The binder covers a surface of strands, loops and short helical stretches on the bacterial transcription elongation factor GreAB, where charged side chains lie among hydrophobic ones. It is a 65-residue minibinder that presents two helices to this surface.

Target sequence: MSTMTSNRTIYITKADMTRLRSLIESMKSSREDLKTLRAELDQAQVVTAEELPEDVISMNSKASLRDLETDELMVYTLVFPAKANIDEGMISVLAPIGTAMLGRKVGDEFAWQIPAGTVRLKVENVLYQPEAAGHFNL

Starting binder: MESEEERRRRRLRRLFIRLYLSAMELFERLILEFPDAFAGIDIDEARRRLEEFMAEVWREMRNNQ

Modelled complex:
Amino acid sequence: MSTMTSNRTIYITKADMTRLRSLIESMKSSREDLKTLRAELDQAQVVTAEELPEDVISMNSKASLRDLETDELMVYTLVFPAKANIDEGMISVLAPIGTAMLGRKVGDEFAWQIPAGTVRLKVENVLYQPEAAGHFNL
Amino acid sequence: MESEEERRRRRLRRLFIRLYLSAMELFERLILEFPDAFAGIDIDEARRRLEEFMAEVWREMRNNQ
Repeated sequence: MSTMTSNRTIYITKADMTRLRSLIESMKSSREDLKTLRAELDQAQVVTAEELPEDVISMNSKASLRDLETDELMVYTLVFPAKANIDEGMISVLAPIGTAMLGRKVGDEFAWQIPAGTVRLKVENVLYQPEAAGHFNL
Repeated sequence: MESEEERRRRRLRRLFIRLYLSAMELFERLILEFPDAFAGIDIDEARRRLEEFMAEVWREMRNNQ
């Protein structure tokens, strides 16, 4: 059994894997912005919804992220692109911050590169996870 | 202790992040809704140039503080 890699290995449900693969296939194959997401999915460990830890950000999860420099809290829901709406805090999984959020758990820290520099974030809480709530058809 | 100037800079950064997220969401929405309009356009290059422009705007905003 493989124990660990040098990069993060995320847990993802079969349903989310299927939908994310379908999403990527529906897009231009040459888009470089999809490389990171594709790589994360290639390395992911597929689990059942029951096996998914409650503190992991899955698709349609709502999470609070702490900006480690400013101590400000941001709350985002990770969604498929058709439901993206920044005004409501709904972040597409295709956006770099969305790709970085997928599969992270409470306590994880990560970097988000933006034009203003690097934003360092910590997952503070998963406020809603569909799998934990028994909501499987989002 | 954070000074008033530091609070203002932090607010400026927060608003700029919001602007950036909104701009990139709209850019992706345009790609999804109007694929024909992007025929012949290198989407990766267009995104890179948009991000570069936003970085230039940020630098000028910070330089005016």

Every structure here is a computer model, and every effect on binding is predicted from those models rather than measured. Each mutant is compared with the working design, the best so far, which changes only when a mutant improves on it.

## Glycine at 25

How does p.Glu25Gly alter the interaction with the target? It is predicted to diminish it. On the binder's first helix, Glu25 rests against target Ala84, Asn85 and Ile86 and hydrogen-bonds to the Ile86 backbone. Glycine, with no side chain, keeps none of this.

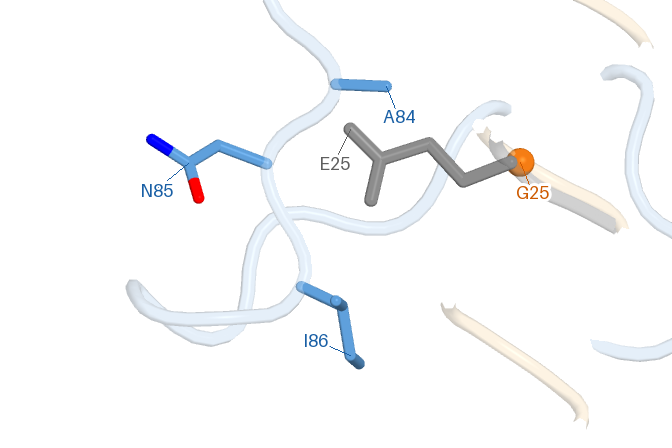
The p.Glu25Gly swap beside target Ala84, Asn85 and Ile86, with the old side chain gray, the new orange and the target's residues blue. Each close-up shows one of several predicted models, with close polar atoms joined by dashes; the description keeps to bonds found in a majority of the models.

## Tryptophan at 44

Does p.Asp44Trp cost us anything? Yes, predicted binding is lost. Asp44, on the second helix, touches target Arg31 and Glu32 and hydrogen-bonds to the Glu32 backbone. Tryptophan removes a charge from an acidic neighbourhood but only leans on Glu32, perhaps fitting poorly.

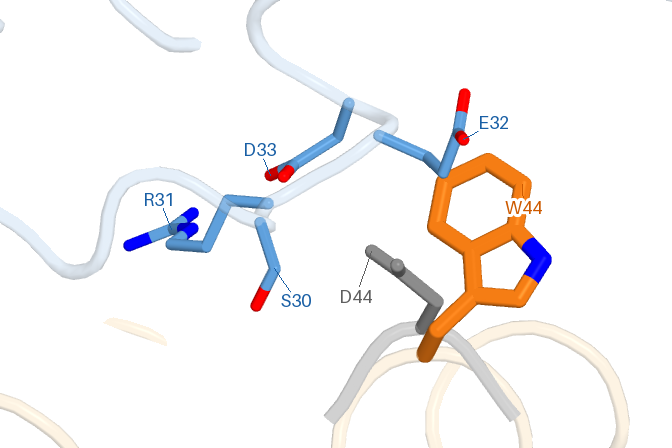
The p.Asp44Trp swap with target Arg31, Glu32 and Asp33.

## Tyrosine at 33

Would dropping p.Glu33Tyr mean missing a better binder? No, it is predicted to bind about the same. Neither side chain at this first-helix position holds a steady target contact here, and packing elsewhere shows both gains and losses.

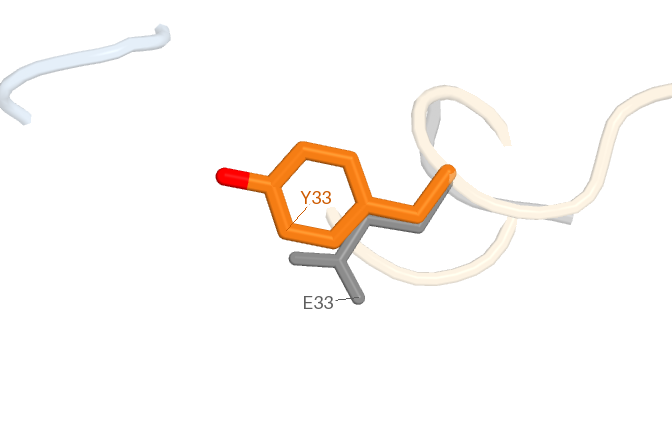
The p.Glu33Tyr swap, with no target residue near enough to draw.

## Methionine at 47

Should we prioritize p.Arg47Met? There is no particular reason, as predicted binding is unchanged. On the second helix, Arg47 forms a salt bridge with target Asp33 but sits near the positive target Arg31. Methionine trades both attraction and repulsion for packing against Arg31 and Pro96, plausibly an even exchange.

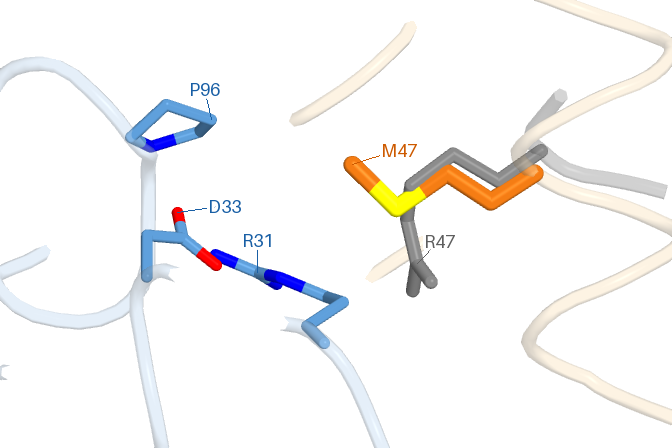
The p.Arg47Met swap with target Arg31, Asp33 and Pro96.

## Tyrosine at 14

Would you expect p.Arg14Tyr to destabilise the complex? Yes, the model says it likely does. Arg14, on the first helix, forms a salt bridge with target Glu72. Tyrosine still touches Glu72 but is neutral, suggesting that the charge matters.

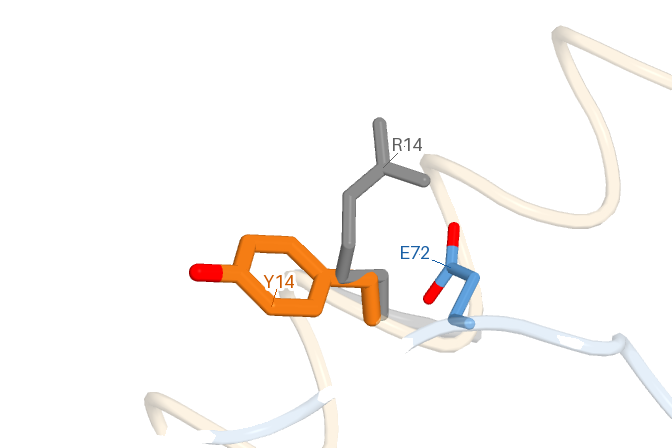
The p.Arg14Tyr swap with target Glu72.

## Histidine at 18, alanine at 22

What do p.Arg18His and p.Ser22Ala do to the interaction? They leave it essentially unaltered in the prediction. Binder Arg18's salt bridge to target Asp87 becomes a histidine hydrogen bond, with added packing on Ile86, apparently a fair substitute. Binder position 22 only grazes Ile86 either way.

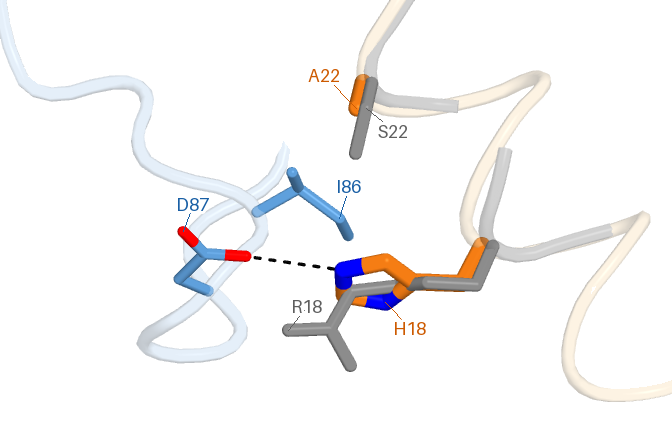
The p.Arg18His and p.Ser22Ala swaps with target Ile86 and Asp87.

## Isoleucine at 20, methionine at 25

Is there a price for p.Tyr20Ile with p.Glu25Met? Yes, predicted binding falls sharply. The smaller Ile20 keeps target Ile114 and Pro115 but loses Trp112. Met25 gains target Ile91, yet its side chain cannot supply the hydrogen bond to the Ile86 backbone. Either swap, or both, could be responsible.

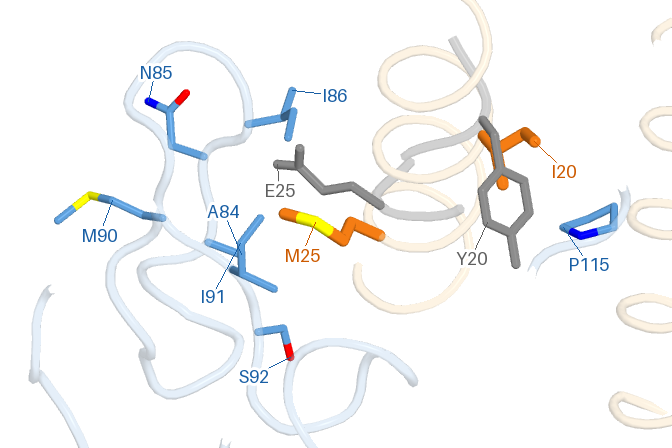
The p.Tyr20Ile and p.Glu25Met swaps with target Ala84, Asn85, Ile86, Ile91 and Pro115.

## Histidine at 18, methionine at 28

If we set aside p.Arg18His with p.Glu28Met, do we miss a better binder? No, predicted binding is similar. His18 again hydrogen-bonds to target Asp87. Binder Glu28 pairs with target Arg31 but lies near the like-charged Asp33; methionine instead packs against target Leu94. Binder Glu25 loses its hydrogen bond, which may offset a gain.

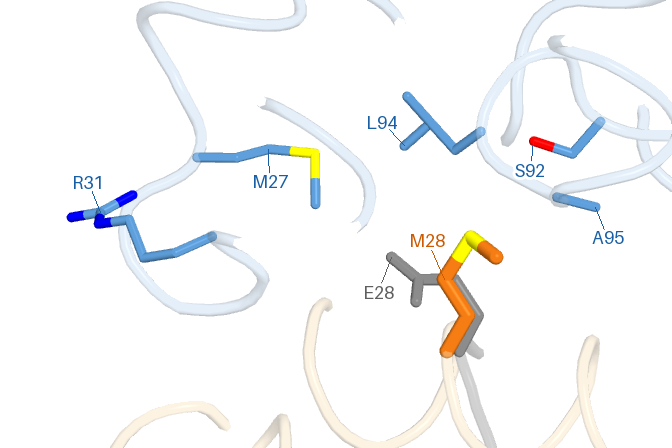
The p.Glu28Met swap with target Met27, Arg31, Leu94 and Ala95.

## Glutamate at 10

Does p.Arg10Glu deserve priority? No, predicted binding falls. Arg10, early in the first helix, lies against target Thr70 and forms a salt bridge with Glu72. Glutamate holds neither contact, probably because two acids repel.

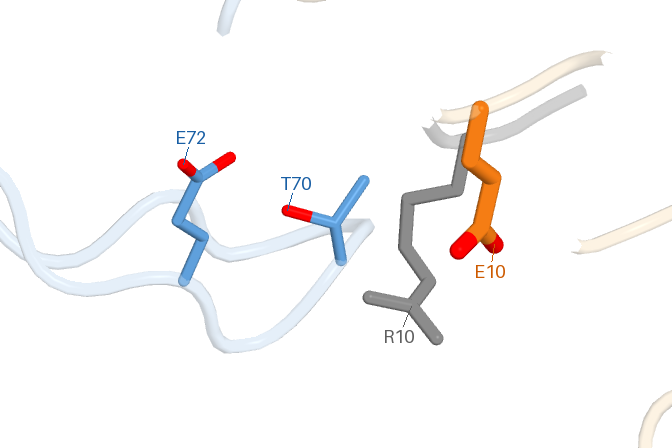
The p.Arg10Glu swap with target Thr70 and Glu72.

## Tyrosine at 10, glutamate at 13

Should we expect p.Arg10Tyr with p.Arg13Glu to destabilise the complex? Yes, severely, according to the prediction. The two binder arginines normally pair with target Glu72 and Asp67, respectively. The mutant cannot be placed reliably, so its contacts are unknown, but losing two positive charges and adding a negative one plausibly suits this acidic patch badly.

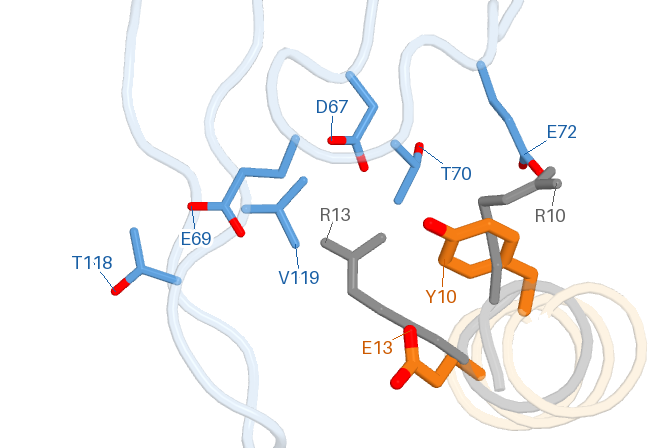
The p.Arg10Tyr and p.Arg13Glu swaps with target Asp67, Glu69, Thr70 and Glu72.

## Aspartate at 18, histidine at 47

How do p.Arg18Asp and p.Arg47His change the interaction? It is predicted to weaken. Asp18 loses touch with target Asp87, whose charge it shares, while His47 exchanges the bridge to target Asp33 for packing on Arg31. Since position 47 tolerates methionine, aspartate is the likelier cause, though it is not tested alone.

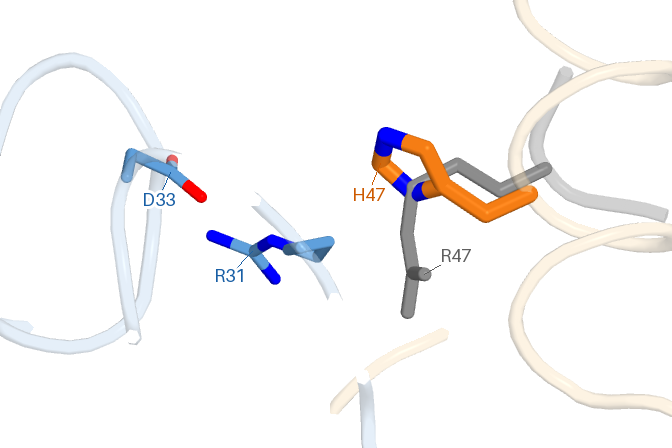
The p.Arg47His swap with target Arg31 and Asp33.

## Arginine at 15, isoleucine at 28

Do p.Leu15Arg and p.Glu28Ile cost us binding? No, they gain predicted binding, and both enter the working design. Binder position 15 has no steady target contact before or after. Ile28 leaves glutamate's mixed charge environment to pack against target Leu94 and Ala95, while binder Leu21 gains target Tyr76 and Ile91, and binder Leu32 reaches target Met27. Better hydrophobic fit is a reasonable inference, but neither swap is isolated.

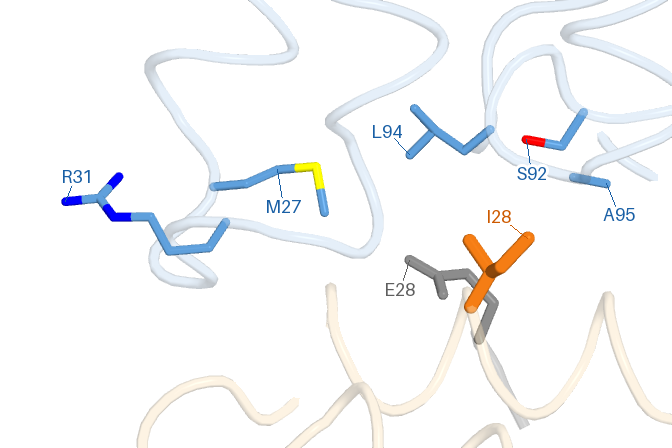
The p.Glu28Ile swap with target Met27, Arg31, Leu94 and Ala95.

## Histidine at 16

Would skipping p.Phe16His lose us a better binder? No, predicted binding is about level. Binder Phe16 rests on target Pro115 and Ala116. The more polar histidine keeps only Ala116, so this ring's contact with Pro115 seems dispensable.

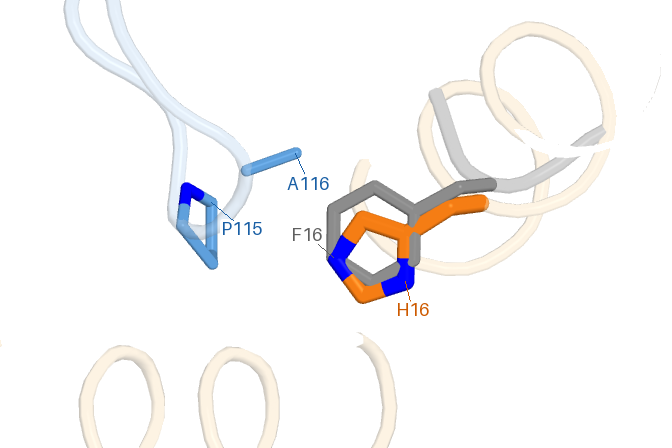
The p.Phe16His swap with target Pro115 and Ala116.

## Tyrosine at 25

Should p.Glu25Tyr be among the first we make? No, predicted binding drops steeply. Tyrosine hydrogen-bonds to the backbone of target Ala84 but abandons Ile86, and binder Leu21 loses target Tyr76 and Ile91. The bulky ring may unsettle the neighbouring packing.

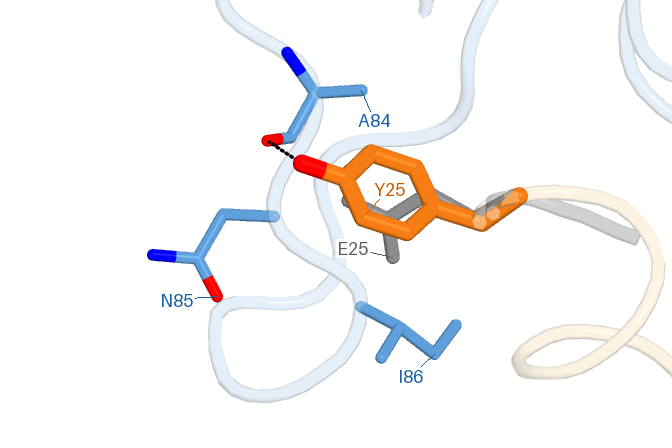
The p.Glu25Tyr swap with target Ala84, Asn85 and Ile86.

## Methionine at 21

Is p.Leu21Met likely to destabilise the complex? No, predicted stability stays much the same. Methionine, hydrophobic and similar in size to leucine, fills the same site among target Tyr76, Ile86, Ile91 and Trp112.

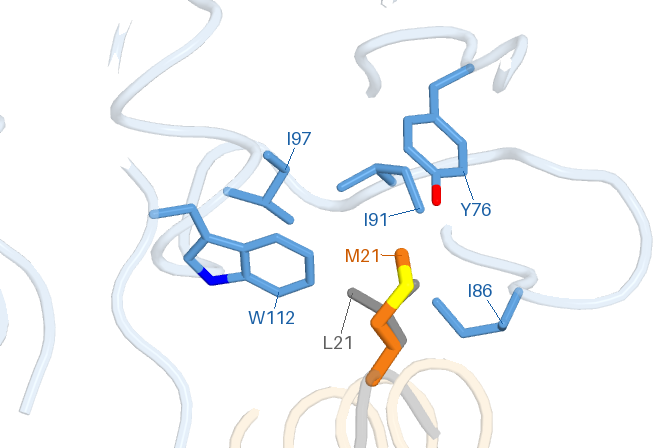
The p.Leu21Met swap with target Tyr76, Ile86, Ile91 and Trp112.

## Tyrosine at 33 revisited

How does p.Glu33Tyr affect the interaction now? It is predicted to enhance it, and joins the working design. Where glutamate has no steady partner, tyrosine now packs against target Ala82 and hydrogen-bonds to its backbone. Binder Arg13 also gains a bridge to target Glu69, and binder Met24 meets target Ala95. The same swap is neutral in the starting binder, so the changes at 15 and 28 may bring the ring within reach.

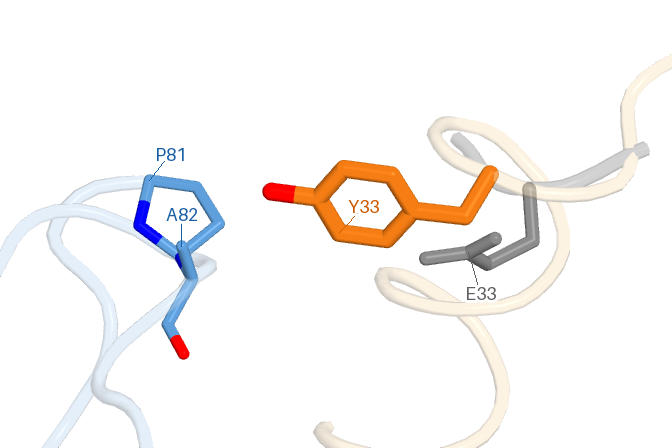
The p.Glu33Tyr swap with target Pro81 and Ala82.

## Histidine at 18, phenylalanine at 47

Do we give up anything with p.Arg18His and p.Arg47Phe? No, predicted binding holds. His18 again engages target Ile86 and Asp87, and Phe47 replaces the bridge to target Asp33 with packing on Arg31. Binder Asp44 lets go of target Glu32, so that contact alone may not explain the earlier result with tryptophan.

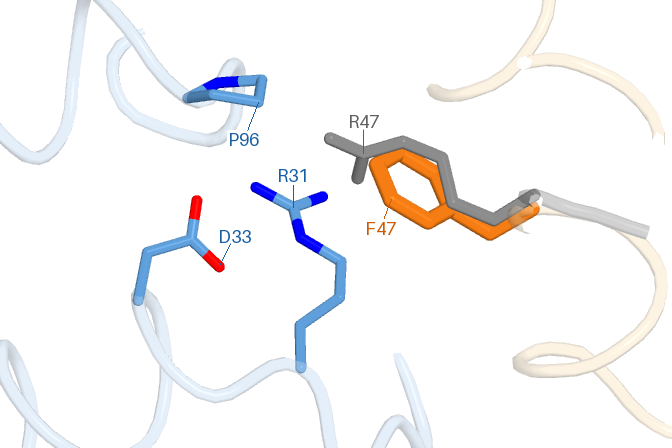
The p.Arg47Phe swap with target Arg31, Asp33 and Pro96.

## Lysines at 10 and 22

Would leaving out p.Arg10Lys with p.Ser22Lys overlook a better binder? No, predicted binding is comparable. Lys10 stays positive and hydrogen-bonds to the backbone of target Thr70, but loses Glu72. Lys22, longer than serine, packs on target Ile86 and forms a salt bridge with Asp87. Gain and loss may cancel.

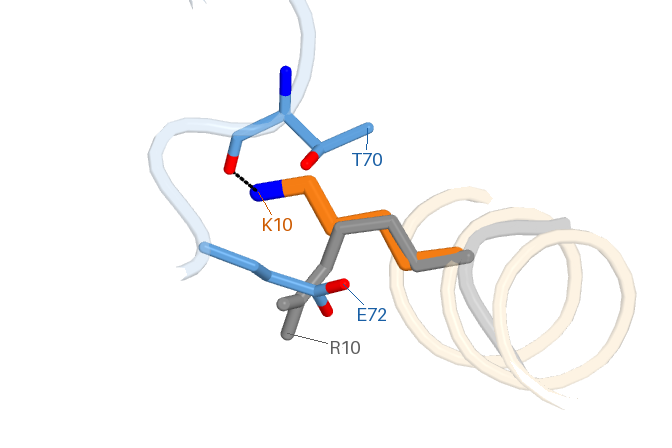
The p.Arg10Lys swap with target Thr70 and Glu72.

## Histidine at 13

Is p.Arg13His worth prioritizing? Not particularly, since predicted binding is about unchanged. Binder Arg13 bridges target Asp67 and Glu69 and touches Thr70, whereas histidine merely brushes target Ile114, Ala116 and Val119. The contacts do not explain why this loss is tolerated.

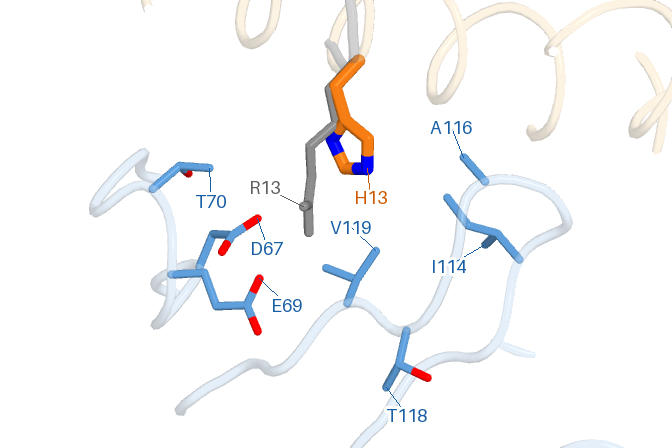
The p.Arg13His swap with target Asp67, Glu69, Thr70, Ile114, Ala116 and Val119.

## What this target wants

The best design carries p.Leu15Arg, p.Glu28Ile and p.Glu33Tyr. It is predicted to bind better than the start, and its interface is modelled with confidence.

Final binder: MESEEERRRRRLRRRFIRLYLSAMELFIRLILYFPDAFAGIDIDEARRRLEEFMAEVWREMRNNQ

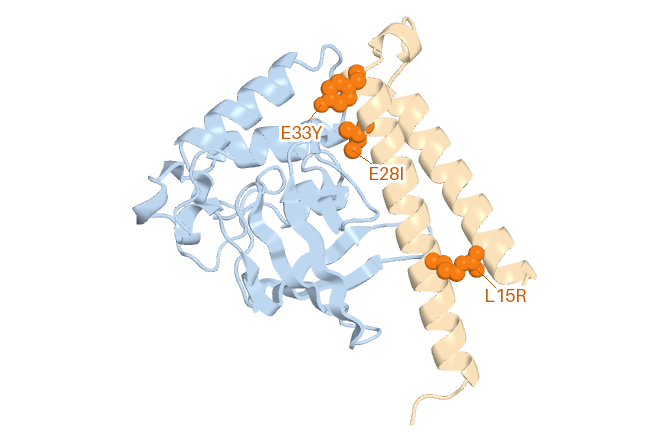
The whole final complex, with the target pale blue, the binder pale orange and the side chains that differ from the start as orange spheres.

The binder's first helix carries most of the interface. The predictions favor positive side chains at binder positions 10 and 14, facing target Glu72, and arginine or histidine at 18, facing target Asp87. They favor keeping hydrophobic binder Ile17, Tyr20 and Leu21 (or Met21) around target Trp112, although 17 is never varied and 20 never alone. Binder Glu25 suits the target loop around Ile86 better than any replacement tried. Further along, they favor binder Ile28, tested alongside Arg15, against target Leu94 and Ala95, and in that setting binder Tyr33 against target Ala82.

Binder positions 13, 16, 22 and 47 appear more forgiving. The predictions argue against acids facing the target's acidic residues from binder positions 10, 13 and 18, against replacing Glu25, and against tyrosine at 14 or tryptophan at 44.